Scientist: The target is a Fur family transcriptional regulator from Aerococcus, possibly just one domain of it: MGTDQFQELKASVQASGFKLTPQRQSTLQVLIEQSDQLLSAEQIYMYTREKNESIGLATVYRTLEILTSIQVVSKVMGSEGLAYYSLINRQSQHAPHHLVCIHCGRIIEINEDLLDAVEKEVEKNFHFKVTNHHLVIHGLCQDCQEGDLPYDE

The starting design is a 70-residue minibinder: MSLAEFTRLIMQEGTPQEVRDFFRMAREPEMILRRSGRFSPREIMQEMRQFAREFLEDVRDGARHRARNQ

Here is the predicted structure of the unmutated complex.
Amino acid sequence: MGTDQFQELKASVQASGFKLTPQRQSTLQVLIEQSDQLLSAEQIYMYTREKNESIGLATVYRTLEILTSIQVVSKVMGSEGLAYYSLINRQSQHAPHHLVCIHCGRIIEINEDLLDAVEKEVEKNFHFKVTNHHLVIHGLCQDCQEGDLPYDE
Amino acid sequence: MSLAEFTRLIMQEGTPQEVRDFFRMAREPEMILRRSGRFSPREIMQEMRQFAREFLEDVRDGARHRARNQ
């Protein structure tokens, strides 16, 4: 199941018109191996360097932007403007949903499809075939709601 | 080729969206490299030059792909 995924995603990248260089392949492979984690670009870079010591961070970042643009990975913006990435589930038609605490930066992954009813309404009322969606909700986690900490210090 | 020359070519050859994407995307890797404390200013410049070079190559490949078949 997991290893067949590399060949399928590789074909998808190539079909989109982007070259899949050895460095880009190494980065994709890291995402597959760490598929259950939400990783920063720096973490992906460090893992990718273990496979290819010549890899640069900028090259990893470019790869992540390509993979995001073709919906192979999901990108979640953290509270400080740093992006986090995870592989979109190969059996799902949507990326996991995320809650981002704007005070402490906690990211909570929600595996339920919270937009099912919205998807059905879009298809019914706008005659639009939904193939994927991304949901990120910004707010305050329970701990930050209960504390006396100012929202924006 | 310098970062400035790569940037100029991206601005000339890229679609408006590609140009916007380049400037948006360039900020994050530069910030991350600087925050890590592991890179000198020269090494950061080298990484940003490499980023711009790869971006330009993708701009050119995309233009050729669109012209040929999509």

Where does it sit?

Colleague: The structures, and every judgment of whether binding rises, falls or holds, are computed rather than measured. The binder's second and third helices lie against the target helix bearing Leu57, Ala58, Tyr61, Arg62 and Glu65. The third also reaches the target's Gly17 to Lys19 loop. Each step is compared with the parent, the best design so far.

Scientist: What is the impact of Met25Gln, in the binder's second helix?

Colleague: Predicted binding strength increases greatly. Methionine packs against target Glu65. Glutamine keeps that contact and adds a hydrogen bond to target Arg62, so an amide probably suits this charged patch better than a greasy side chain. This becomes the parent.

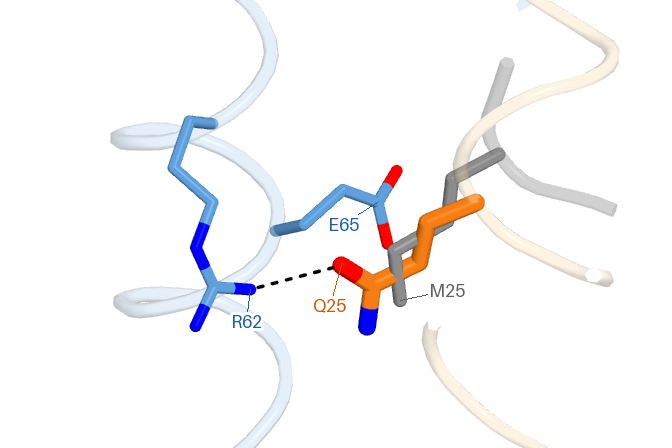
Met25Gln beside target Arg62 and Glu65, with the old side chain gray, the new one orange and target residues blue. These views use one predicted model apiece and draw its polar contacts as dashes; only those that persist from model to model count as bonds in the text.

Scientist: What is the expected effect of Glu28Leu with Arg35Lys, on the same helix?

Colleague: They are expected to diminish binding, so the parent stays. Leucine still rests on target Tyr61 but loses glutamate's salt bridge to target Lys75, along with its like-charge proximity to target Glu65. Arg35 only grazes target Glu80 and Leu82, and lysine makes no lasting contact. Either change could be responsible.

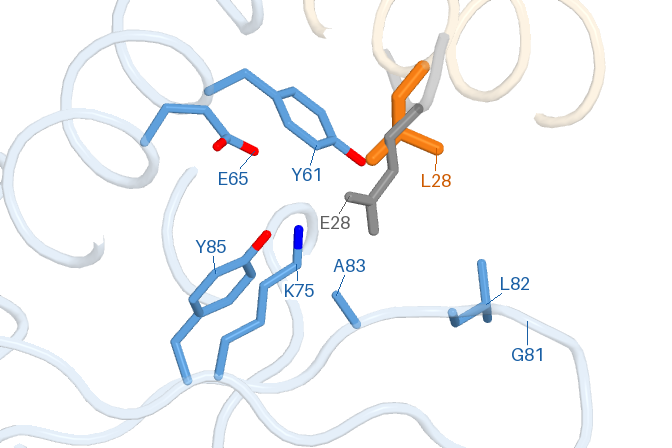
Glu28Leu with nearby target residues, including Tyr61, Glu65 and Lys75.

Scientist: True or false: Asp61Asn, in the third helix, weakens binding.

Colleague: False, it is predicted to strengthen it. Asparagine gives up aspartate's salt bridge to target Lys19 but still packs there, and it hydrogen bonds to the backbone of target Gly17. An amide can donate a hydrogen bond where a carboxylate cannot, which may explain the gain. Asn61 is carried forward.

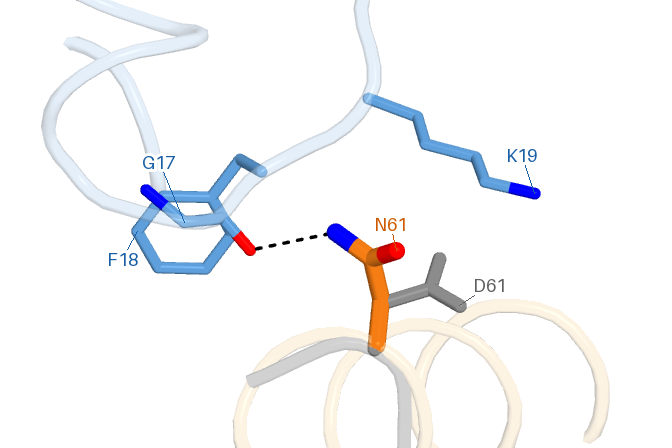
Asp61Asn beside target Gly17, Phe18 and Lys19.

Scientist: Does the binder gain or lose affinity with Pro29Leu and Phe55Tyr?

Colleague: It gains predicted affinity. In the second helix, proline touches target Tyr61, while leucine covers target Ala58 too. In the third, either ring lies against target Arg62. Binder Gln25 and Ile32 now also pack on target Tyr61, and binder Arg24 forms a salt bridge with target Glu65. Leucine may fill the space better and favor a regular helix, but this step cannot divide the credit. Both changes enter the parent.

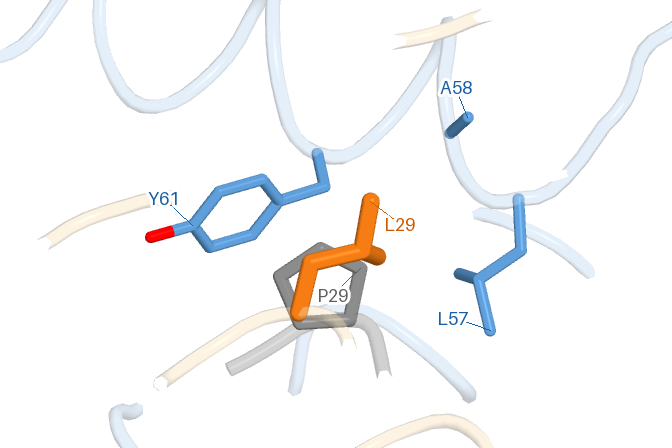
Pro29Leu beside target Leu57, Ala58 and Tyr61.

Scientist: How does Glu28Ala affect binding strength?

Colleague: Predicted strength is essentially unaffected. In this parent, glutamate packs against and hydrogen bonds to target Tyr61, and pairs with target Lys75. Alanine merely brushes the tyrosine. Relief from the nearby negative charge of target Glu65 may offset those losses. The parent keeps Glu28.

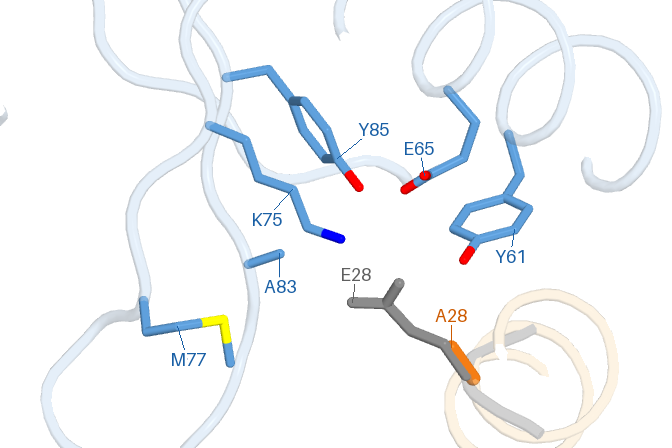
Glu28Ala with surrounding target residues, including Tyr61, Glu65 and Lys75.

Scientist: And what should I expect from Glu28Gln?

Colleague: No real effect on binding is expected, and it is not adopted. Glutamine retains the packing on target Tyr61 without the hydrogen bond or the charge interactions. Since alanine is tolerated too, the lost salt bridge alone seems a poor explanation for the earlier setback with Glu28Leu and Arg35Lys, though that parent was different.

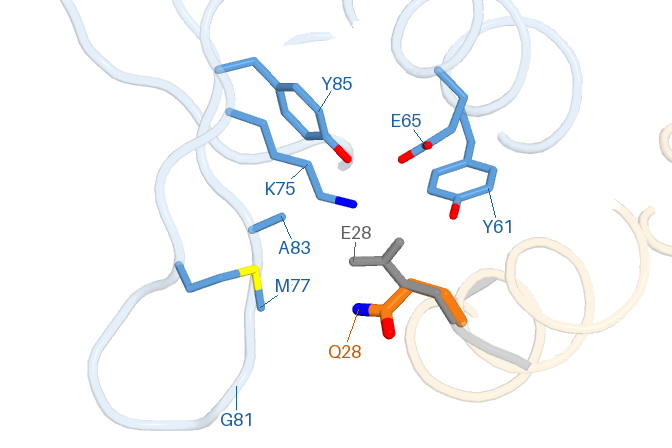
Glu28Gln among target residues including Tyr61, Glu65 and Lys75.

Scientist: True or false: reverting with Tyr55Phe and Asn61Asp makes a weaker binder.

Colleague: False; modelled binding barely shifts, and the parent stands. Phenylalanine still lies on target Arg62, aspartate trades the target Gly17 hydrogen bond for the target Lys19 salt bridge, and binder Ile32 slips off target Leu57. The contacts don't explain why asparagine's earlier advantage fails to show. This variant differs from the Met25Gln design only by Leu29, which suggests that leucine is useful in its own right.

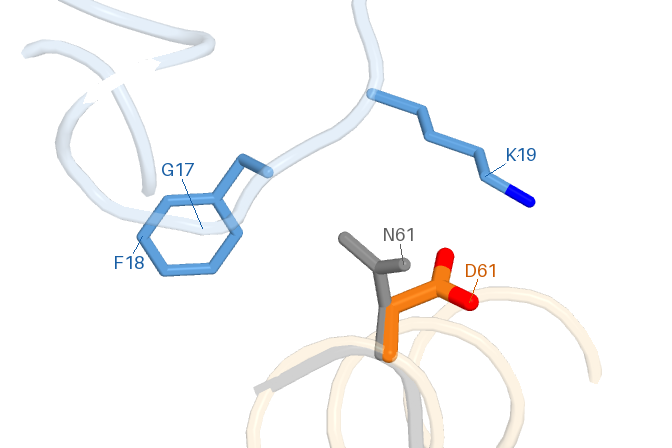
Asn61Asp beside target Gly17, Phe18 and Lys19.

Scientist: Is affinity gained or lost with Arg24Asn and Tyr55Leu in the binder?

Colleague: Neither; predicted affinity is conserved. Binder Arg24, in the second helix, pairs with target Glu65 but also sits near the positive target Lys75. Asparagine engages neither, so attraction and repulsion may cancel. Leucine takes over the packing on target Arg62, and binder Ile32 again leaves target Leu57. Neither change is kept.

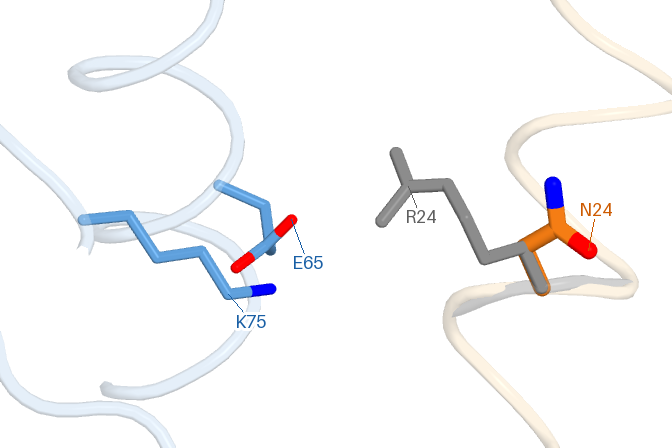
Binder change Arg24Asn near target Glu65 and Lys75.

Scientist: What is the impact of Met31Ser with Glu54Thr?

Colleague: Computed binding strength stays about level, so the parent remains. Met31, in the second helix, only skims target Gly81 and Leu82, and serine loses that touch. Glu54, in the third, has a salt bridge to target Arg24 and a hydrogen bond and packing with target Thr59, whereas threonine just grazes target Arg24 and Arg62. Binder Gln50 also leaves target Ala58, and binder Arg38 nears the like charge of target Arg49. The contacts don't explain why all this costs so little.

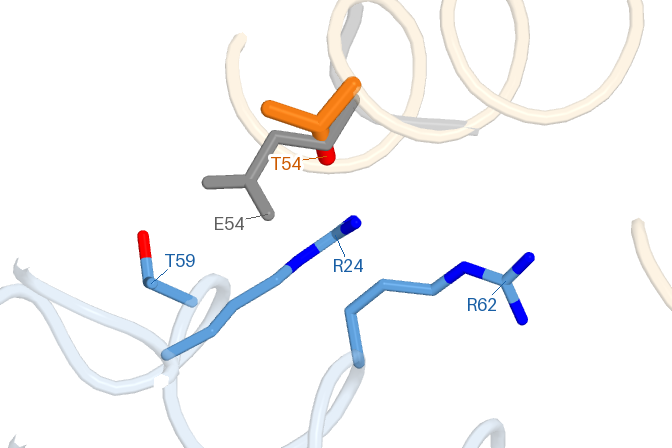
Glu54Thr near target Arg24, Thr59 and Arg62.

Scientist: What is expected of Glu47Lys with Glu54Ala, both in the third helix?

Colleague: They are expected to diminish binding sharply, and both are dropped. The variant cannot be placed reliably on the target, so its contacts are unknown. In the parent, Glu47 packs on target Ala58 and hydrogen bonds to the backbone of target Leu57 and Ala58. These begin a helix, where free backbone NH groups welcome a carboxylate and would suit lysine poorly. Threonine's tolerance at binder position 54 points toward Lys47 as the cause, but alanine or the combined charge shift could contribute.

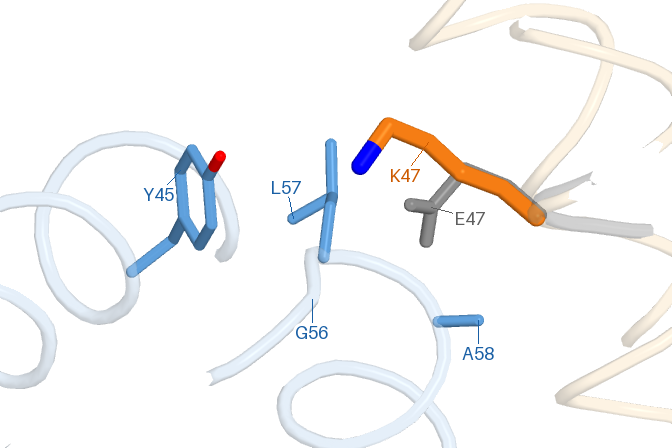
Glu47Lys, with the variant laid onto the parent's pose, near target Tyr45, Gly56, Leu57 and Ala58.

Scientist: True or false: Ile32Val, in the second helix, weakens binding.

Colleague: False; the prediction hardly moves. Isoleucine spans target Leu57 and Tyr61, while the shorter valine reaches only Leu57. A smaller hydrophobic group seems sufficient here, but the parent keeps isoleucine.

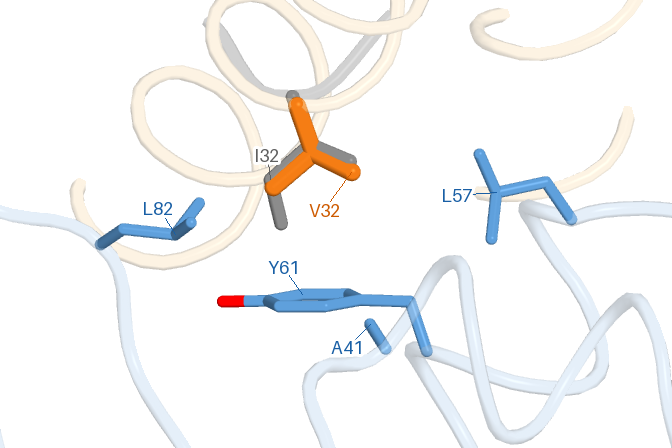
Ile32Val near target Ala41, Leu57, Tyr61 and Leu82.

Scientist: Does His65Glu, late in the third helix, gain or lose affinity?

Colleague: Neither, by the prediction, so histidine stays. It hydrogen bonds to the backbone of target Ala15 and rests on target Gly17. Glutamate only brushes that glycine, while binder Glu47 picks up contact with target Gly56. This edge of the interface probably contributes little.

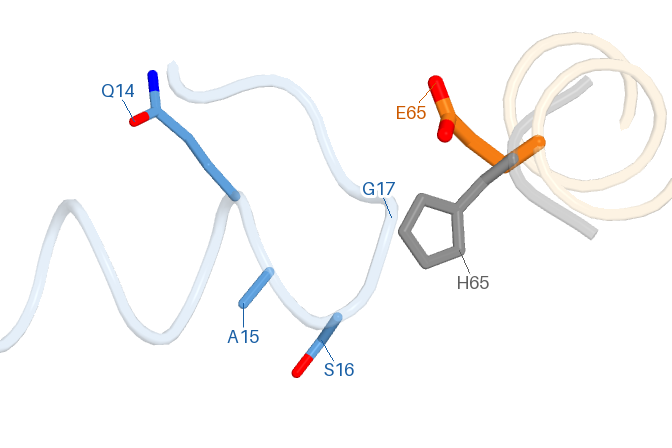
His65Glu beside target Gln14, Ala15, Ser16 and Gly17.

Scientist: How do Phe39His and His65Ser affect binding strength?

Colleague: It is predicted to be much the same, and neither is retained. Phe39, in the loop between the second and third helices, packs against target Tyr45 and Leu57, whereas the more polar histidine scarcely reaches Leu57. Ser65 has no persistent contact, and binder Glu47 again meets target Gly56. Both positions appear forgiving, despite the lost packing.

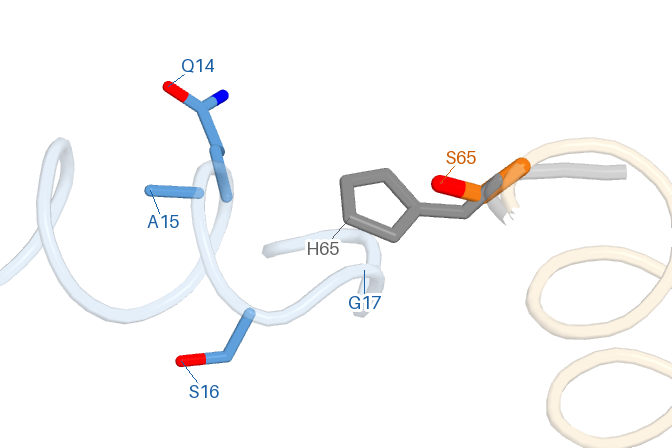
His65Ser beside the target stretch from Gln14 to Gly17.

Scientist: What is the expected effect of Tyr55Met?

Colleague: Binding is expected to stay about the same, leaving the parent in place. Methionine packs on target Arg62 as tyrosine does. Binder Glu47 gains target Gly56, and binder Ile32 loses target Leu57. With phenylalanine and leucine also tolerated in paired changes, this position seems to need no particular ring or hydroxyl.

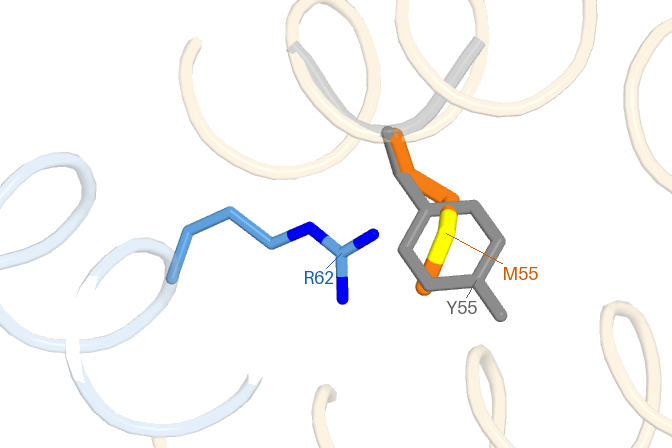
Tyr55Met beside target Arg62.

Scientist: True or false: Arg64Lys, in the third helix, makes the binder weaker.

Colleague: False; computed binding is nearly unchanged. Arginine sits near the like charge of target Lys19, and lysine has no consistent contact. Any repulsion there is probably mild. The parent keeps Arg64.

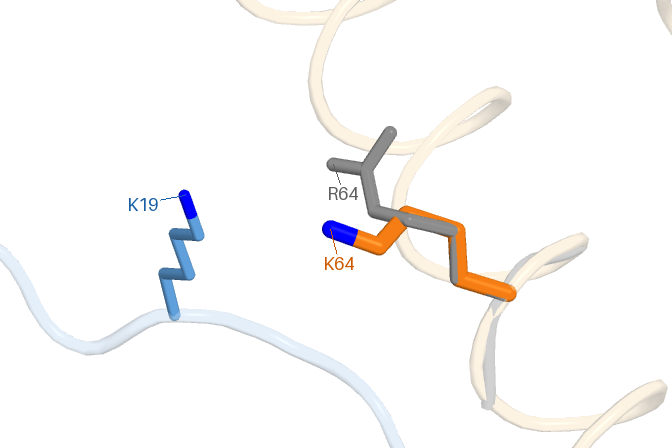
Arg64Lys near target Lys19.

Scientist: Do Leu33Ile and Arg35Lys, in the second helix, gain or lose affinity?

Colleague: Neither; modelled affinity holds, and so does the parent. Isoleucine packs on target Leu57 as leucine does, though binder Ile32 loses that contact. In this parent, Arg35 has a salt bridge and a backbone hydrogen bond to target Glu80, and lies against target Leu82. Lysine gives up only the salt bridge. Its tolerance here casts some suspicion on Leu28 in the earlier pair, without settling the matter.

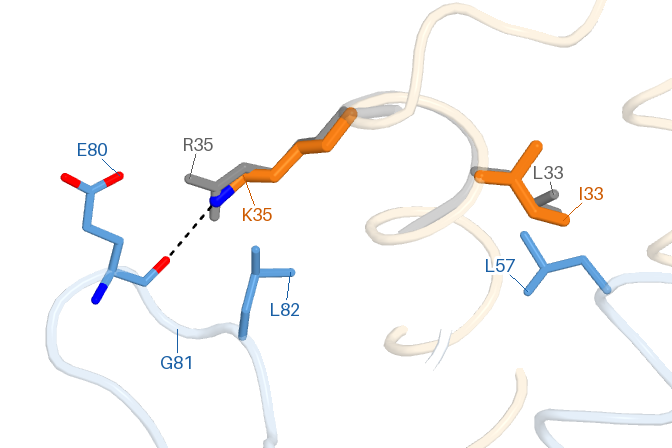
Arg35Lys and Leu33Ile with target Leu57, Glu80, Gly81 and Leu82.

Scientist: Which design is best overall?

Colleague: The one carrying Met25Gln, Pro29Leu, Phe55Tyr and Asp61Asn. It has a confidently modelled interface and is predicted to bind far better than the start.

Its sequence is: MSLAEFTRLIMQEGTPQEVRDFFRQARELEMILRRSGRFSPREIMQEMRQFAREYLEDVRNGARHRARNQ

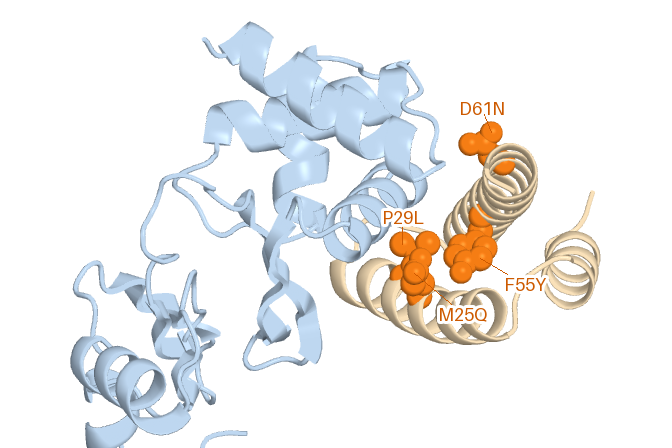
The final complex, with the target pale blue, the binder pale orange and side chains that differ from the start as orange spheres.

Scientist: So what does this target want from a binder?

Colleague: The predictions favor hydrophobic cover over target Leu57, Ala58 and Tyr61, supplied by binder Leu29, Ile32, Leu33 and Phe51, with polar partners around it. The clearest preference is glutamine over methionine at binder position 25, beside target Arg62 and Glu65. Asparagine at binder position 61 helps in one setting, but is less certain.

They also favor keeping binder Glu47 against the start of the target helix. Binder Asp58 pairs with target Arg24 and Arg62, although no step tests it. Various sizeable, largely nonpolar side chains serve at binder position 55, and positions 24, 64 and 65 seem flexible.

The combinations to avoid are Glu47Lys with Glu54Ala and, less severely, Glu28Leu with Arg35Lys. Several salt bridges disappear at little predicted cost, so a charge pair alone is weak evidence that a position matters.